# A minibinder against a helix-turn-helix domain protein

The target is a helix-turn-helix domain protein.

Target sequence: MLTLRLNRNILKAVLKQGGITMTQIIVKKEPVTLKTLRAKFDLTQAKAGAKVGVSADVWHNWEKGKTFPNVPQLKKIEEKFDISYDDIIFLTKNNG

Starting binder sequence: SAEEEIERIKKEIRETLREIKAALEAGDPTALDKFASLANIVANAEGLDKDTKRVARSIKYNLIAIAQLGKVKSSVPLMIDMIDGLAKILAQ

Modelled complex:
Amino acid sequence: MLTLRLNRNILKAVLKQGGITMTQIIVKKEPVTLKTLRAKFDLTQAKAGAKVGVSADVWHNWEKGKTFPNVPQLKKIEEKFDISYDDIIFLTKNNG
Amino acid sequence: SAEEEIERIKKEIRETLREIKAALEAGDPTALDKFASLANIVANAEGLDKDTKRVARSIKYNLIAIAQLGKVKSSVPLMIDMIDGLAKILAQ
């Protein structure tokens, strides 16, 4: 069983070692979740899914962090929602 | 040349992503250290192409999110899926 414990201090050390600080991230455009992005467009999960060519269930699983979009799906999200995928947080929470 | 250096760095990034995936699959506790290596490679590289920078930035933001939630263990399957997906972008 993989037991990884990542906390704010460890991640700060990782990012600092890479020359990027939390301040740089905060000053730039904040990343969003798929749920927040969908809410900005006032869409149901079904409508958001249809916008990028997937079912409501597929979109729901992305929002829940159970699955990750493939490359064509990432590009469609960028196109249809006018956002870069690197501004999106996919690993949002407890995965269930 | 500059092009050769960029290709060498991209190859190193792809190899590091493979190492991170293998570490996660094996339950290797050094997986986080391998993420630190990736961040270091990207931070020290000039002239990286847009896709490589976006992949690295996406990985960074998602690691920060998991760290803030304290959910690294339960996120391993999605981290693997994310690494696989993003590595395919670099292979284009």
């Amino acid at each position: 069983m993989l037991t990884l414990r990542l906390n704010r201090n460890i991640l700060k050390a990782v990012l600092k070692q890479g020359g990027i600080t939390m301040t740089q991230i905060i000053v730039k455009k904040e990343p969003v979740t798929l749920k927040t992005l969908r809410a900005k467009f006032d869409l149901t999960q079904a409508k958001a899914g249809a916008k990028v060519g997937v079912s409501a269930d597929v979109w729901h699983n992305w929002e829940k962090g159970k699955t990750f979009p493939n490359v064509p799906q990432l590009k469609k999200i960028e196109e249809k929602f006018d956002i870069s995928y690197d501004d999106i947080i996919f690993l949002t929470k407890n995965n269930g | 040349s500059a092009e050769e250096e960029i290709e060498r760095i991209k190859k190193e990034i792809r190899e590091t992503l493979r190492e991170i995936k293998a570490a996660l699959e094996a339950g290797d506790p050094t997986a986080l250290d391998k993420f630190a290596s990736l961040a270091n490679i990207v931070a020290n590289a000039e002239g990286l192409d847009k896709d490589t920078k976006r992949v690295a930035r996406s990985i960074k933001y998602n690691l920060i999110a998991i760290a803030q939630l304290g959910k690294v263990k339960s996120s391993v399957p999605l981290m693997i899926d994310m690494i696989d997906g993003l590595a395919k972008i670099l292979a284009q």

All structures and binding outcomes here are computational estimates, and none has been measured.

## Helices 2 and 3 against the target's helices

The starting design is our first reference, and the first mutant is N40Q/A67I. Binder N40, on helix 2, grazes target Q17 and G18, while A67, on helix 3, rests against target L11. The predicted verdict is an impaired binder. The mutant has no reliable pose, so there are no new contacts to inspect. Isoleucine may be too bulky for the space beside L11, but either edit could be responsible.

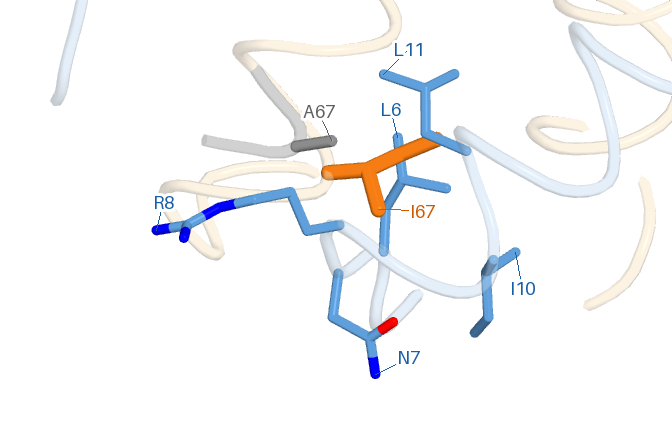
A67I overlaid on the reference pose near target L6, I10 and L11, with the old side chain gray, the new one orange and target residues blue. Each close-up shows one of several predicted models, with close polar atoms joined by dashes; the text follows the consensus of the predictions, so the two can differ.

Binder R54, on helix 3, forms salt bridges with target E78 and D86, hydrogen-bonds to S84 and lies against Y85 and D86. Consider R54V, which is predicted to worsen binding. No convincing complex emerges. Valine has neither the reach nor the charge to engage those carboxylates, so the likely cost is the loss of a polar anchor.

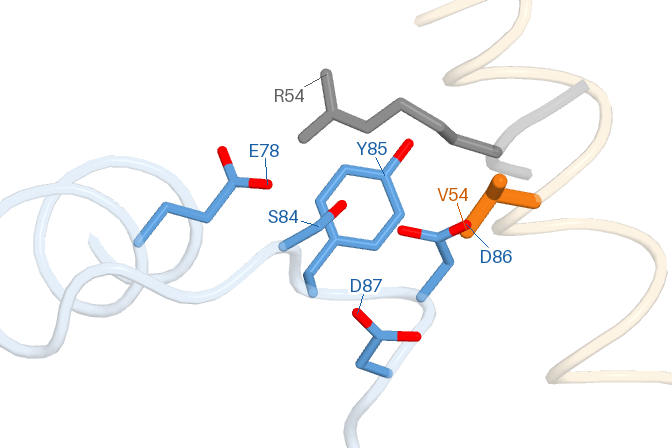
R54V overlaid on the reference pose, with target E78, S84, Y85 and D86.

## Helix 4 and the neighboring face of helix 3

A43L/K88R changes two peripheral binder residues: A43 on helix 2 just reaches target G18, and K88 on helix 4 just reaches target V71. Should these edits be made, recognition of the target is expected to deteriorate. The mutant's placement is uncertain, and such faint original contacts do not explain the loss.

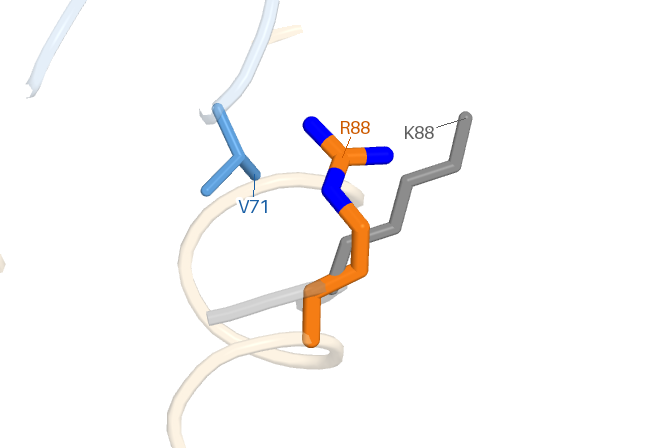
K88R overlaid on the reference pose beside target V71.

M82W/L86V alters binder helix 4, where M82 sits against target F68 and L91, and L86 brushes target F68 and Y85. Following these edits, the target is predicted to be bound less well than by the reference. With no dependable pose, I can only suggest that a rigid indole fits poorly where flexible methionine lay, or that valine, a poorer helix former than leucine, unsettles the helix.

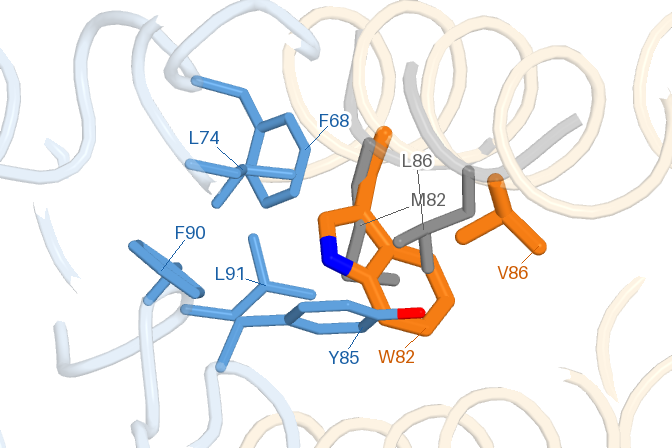
M82W/L86V overlaid on the reference pose, with target F68, Y85 and L91.

Next is N62V/L78F. Binder N62, on helix 3, hydrogen-bonds to the backbone of target F90 and L91, and binder L78, on helix 4, nestles among target G65, T67, F68, F90 and L91. What the pair does, basically, is reduce predicted binding. The binder can no longer be placed with confidence. A valine side chain cannot make those hydrogen bonds, and phenylalanine may crowd the target's loops, so both edits are suspects.

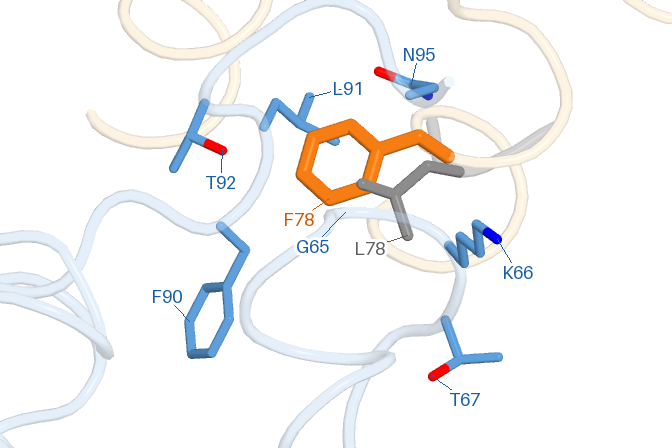
L78F overlaid on the reference pose among target G65, T67, F90 and L91.

R54V/L86R again removes the binder arginine that pairs with target E78 and D86, and also replaces the leucine that skims target F68 and Y85. The computed verdict is a weaker binder, with no trustworthy pose. Since R54V is unfavorable alone, we learn little about L86R except that it does not rescue the loss.

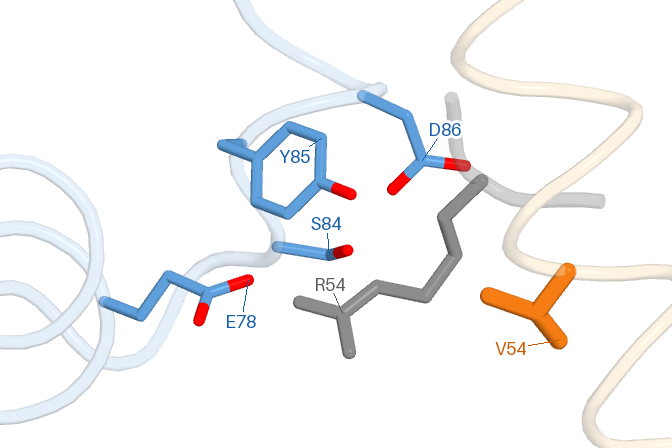
R54V from the double mutant, overlaid on the reference pose near target E78, S84, Y85 and D86.

The binder's last residue, Q92, lightly touches target V71 and K75. Consider Q92A, which in the prediction leaves binding about the same. The alanine makes no steady target contact. Elsewhere, binder N62 picks up target I89, while binder I64 and V76 lose target I25 and L2, respectively. The terminal side chain probably contributes little, and the reference keeps its glutamine.

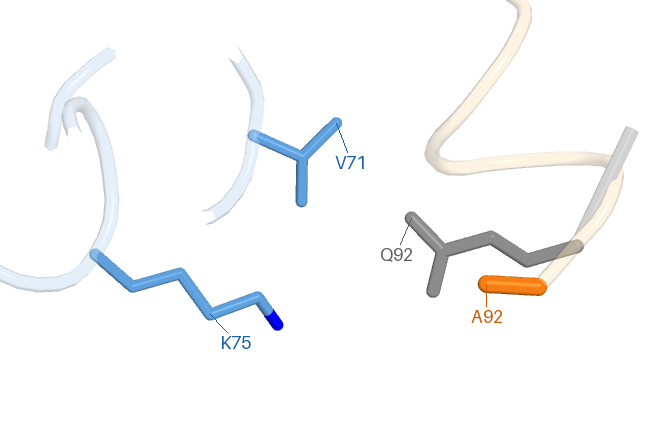
Q92A with target V71 and K75.

D81L replaces an aspartate on binder helix 4 at the fringe of target K66, T67 and F68. With this edit, modelled recognition of the target deteriorates, and no well-defined pose remains. The light original contacts offer no clear explanation, though the exposed backbone of a loop may prefer a small polar neighbor to leucine.

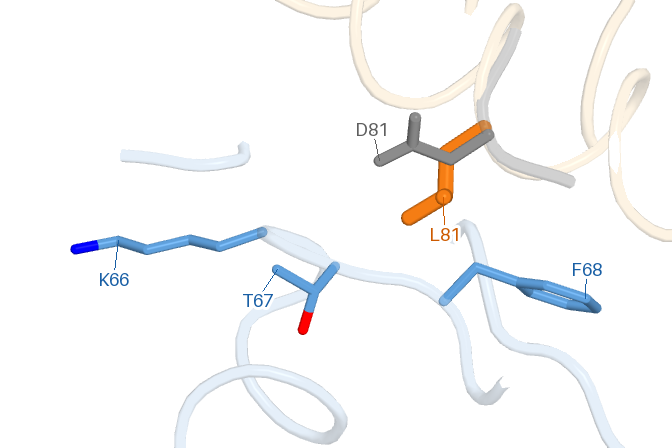
D81L overlaid on the reference pose beside target K66, T67 and F68.

N62V/M82I changes the binder asparagine that bonds to the backbone of target F90 and L91, together with the methionine lying on target F68 and L91. Following these edits, the target is expected to be held more weakly than by the reference. Again the pose is unresolved. Both mutants containing N62V fare poorly, which is consistent with those hydrogen bonds mattering, but neither isolates the edit.

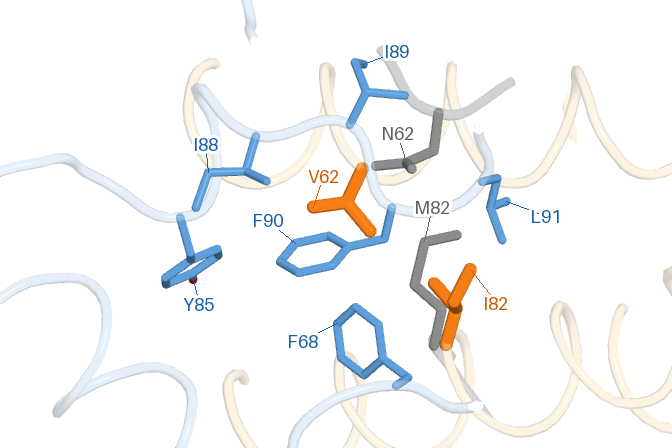
N62V/M82I overlaid on the reference pose, with target F68, I89, F90 and L91.

## Along the target's Y85 to L91 stretch

Y61K replaces a tyrosine on binder helix 3 that leans on target I25 and P31. What this edit does is boost predicted binding by a wide margin, and the mutant becomes the reference.

K61 hydrogen-bonds to the backbone of target D86, and the whole binder shifts. Binder D51 gains a salt bridge to target K75, binder V55 meets target V71, and binder I41 meets target V14. In exchange, binder L32 and A36 leave target L6 and V14, and binder R57 gives up its own bond to the D86 backbone. A flexible, positive side chain plausibly suits this acidic neighborhood, although much of the gain may come from the reseating.

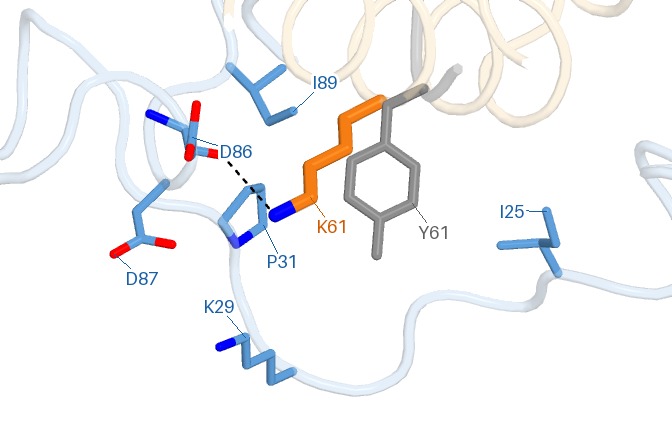
Y61K with target I25, P31, D86 and D87.

On that background comes E19I/S58W. Binder E19, on helix 1, has no steady partner on the target, whereas S58, on helix 3, sits against target Y85. The predicted verdict is a severely impaired binder, for which no pose can be trusted. I suspect that tryptophan cannot fit where serine approaches Y85 so closely, though E19I may contribute.

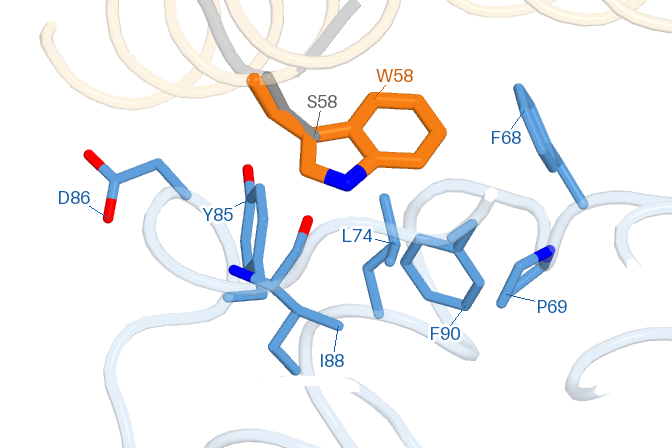
S58W with target F68, L74, Y85 and F90.

N62Q/D81S changes two binder residues that engage the target's main chain. In the current reference, N62 bonds to the backbone of target I88 and F90 and touches I89, while D81 lies against target T67 and F68 and bonds to the F68 backbone. Consider the two edits together: they greatly improve computed binding, and both are carried into the new reference.

Q62 keeps the backbone bonds and now lies against target F68 and F90 as well as I89. S81 retains the T67 contact and the bond to F68. Binder V55 also gains target F68, and binder L78 gains target L91. Glutamine's extra methylene may add packing without sacrificing the amide, and serine may make its bond without the cost of burying a charge. We cannot divide the credit between them.

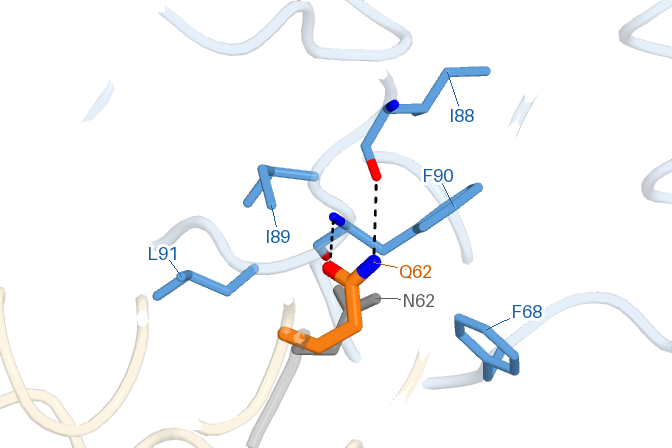
N62Q with target F68, I88, I89 and F90.

## The flanks of helix 3 and the surface around target V71

G47I/S74I puts isoleucines at two binder positions without steady target contacts, G47 in a loop and S74 on helix 4. Should both edits be made, recognition is predicted to deteriorate sharply. The binder adopts a different pose, in which I74 touches target L6 and L91 and makes a backbone-to-backbone hydrogen bond with target L4, while I47 still has no steady partner. Those new contacts apparently do not compensate for leaving the earlier arrangement, and losing glycine may also strain the loop.

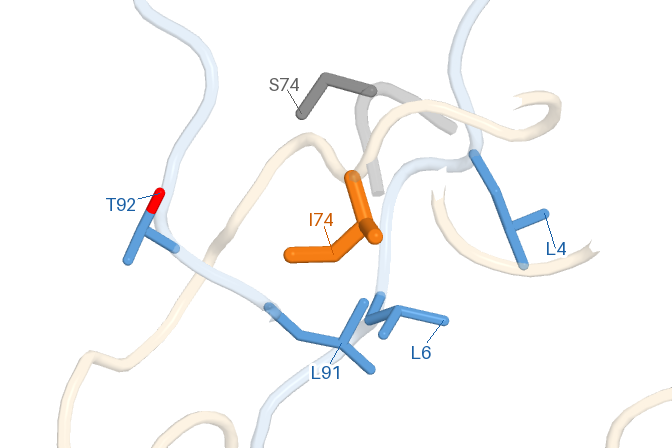
S74I with target L4, L6 and L91, the reference binder overlaid on the mutant's pose.

In V55Y/I89E, the valine on binder helix 3 contacts target F68 and V71, and the isoleucine on binder helix 4 also contacts V71. Following these edits, the target is predicted to be bound better, and this mutant takes over as the reference.

Y55 spreads across target F68, N70, V71 and L74. Its side chain hydrogen-bonds to the backbone of target P69, and its own backbone bonds to target Y85. Binder E89 still touches V71, while binder L78 loses target L91. Tyrosine seems well matched to a hydrophobic patch edged by accessible backbone, but the glutamate arrives with it and may share in the gain.

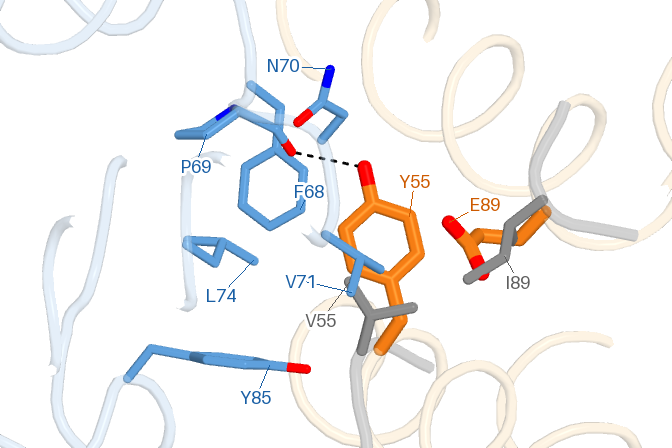
V55Y/I89E with target F68, P69, V71, L74 and Y85.

## Helices 1 and 2 near target L15

I20M changes a residue on binder helix 1 that only grazes target L15. What it does, basically, is leave predicted binding as it was, so the reference stands. Methionine makes the same glancing contact. Binder D33, I41 and A65 gain contacts with target G19, V14 and I89, respectively, without evident benefit. Position 20 is probably too peripheral for this exchange to matter.

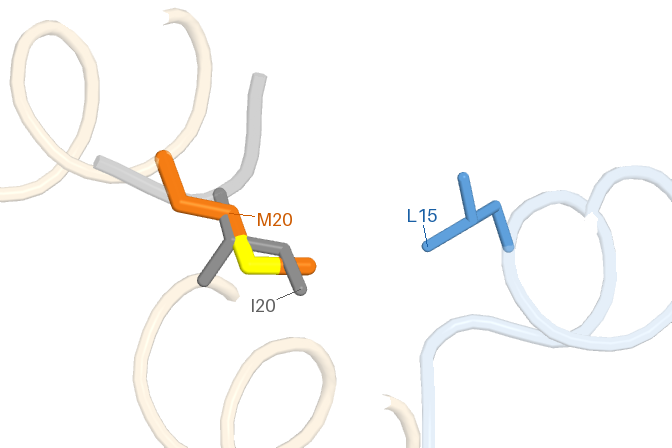
I20M beside target L15.

K34Y replaces a lysine on binder helix 2 that lies along target V14 and L15 and hydrogen-bonds to the L15 backbone. The computed verdict is an equivalent binder, and the edit is not kept. The pose shifts, placing Y34 against target L6 and V14. Binder E12 and I41 gain contacts with target N7 and A13, and binder N40 bonds to target Q17. This looks like a trade between comparable sets of interactions.

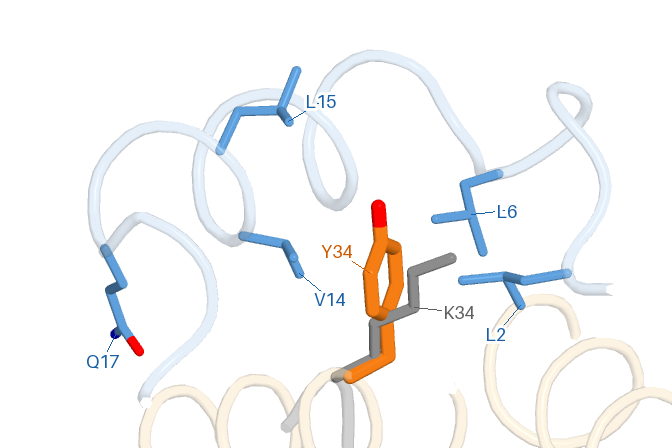
K34Y with target L6, V14, L15 and Q17.

## The interface as a whole

The highest-ranked design in the series is V55Y/Y61K/N62Q/D81S/I89E. It is predicted to bind far better than the start, and its interface is modelled with confidence.

Final binder sequence: SAEEEIERIKKEIRETLREIKAALEAGDPTALDKFASLANIVANAEGLDKDTKRYARSIKKQLIAIAQLGKVKSSVPLMISMIDGLAKELAQ

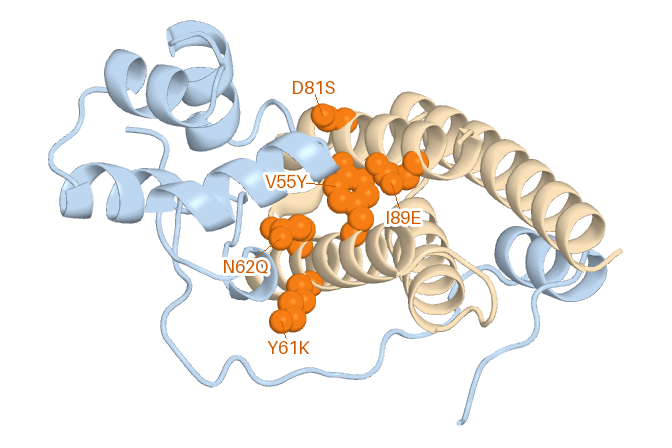
The whole final complex, with the target pale blue, the binder pale orange and side chains that differ from the start shown as orange spheres.

The predictions favor an interface carried by binder helix 3, using side chains that combine reach with polar ends. These are arginine at 54 for target E78 and D86, lysine at 61 for the D86 backbone, and glutamine at 62 for the backbone of target I88 and F90. Tyrosine at 55 covers the patch around target F68 and V71, and aspartate at 51 pairs with target K75.

On binder helix 4, the favored design keeps leucine at 78 and methionine at 82 against target F68, with a small polar serine at 81 bonding to that residue's backbone and glutamate at 89 beside target V71. Helices 1 and 2 cover target L6, L11, V14 and L15. The preferences at binder positions 54 and 61 rest on single edits, whereas Y55, Q62, S81 and E89 are supported only in pairs.

The predictions argue against valine at binder position 54 and leucine at 81. Less directly, they also disfavor valine at 62, bulky aromatics at 58, 78 and 82, and paired isoleucines at 47 and 74. Binder positions 20, 34 and 92 tolerate the edits tried, with no expected gain in binding.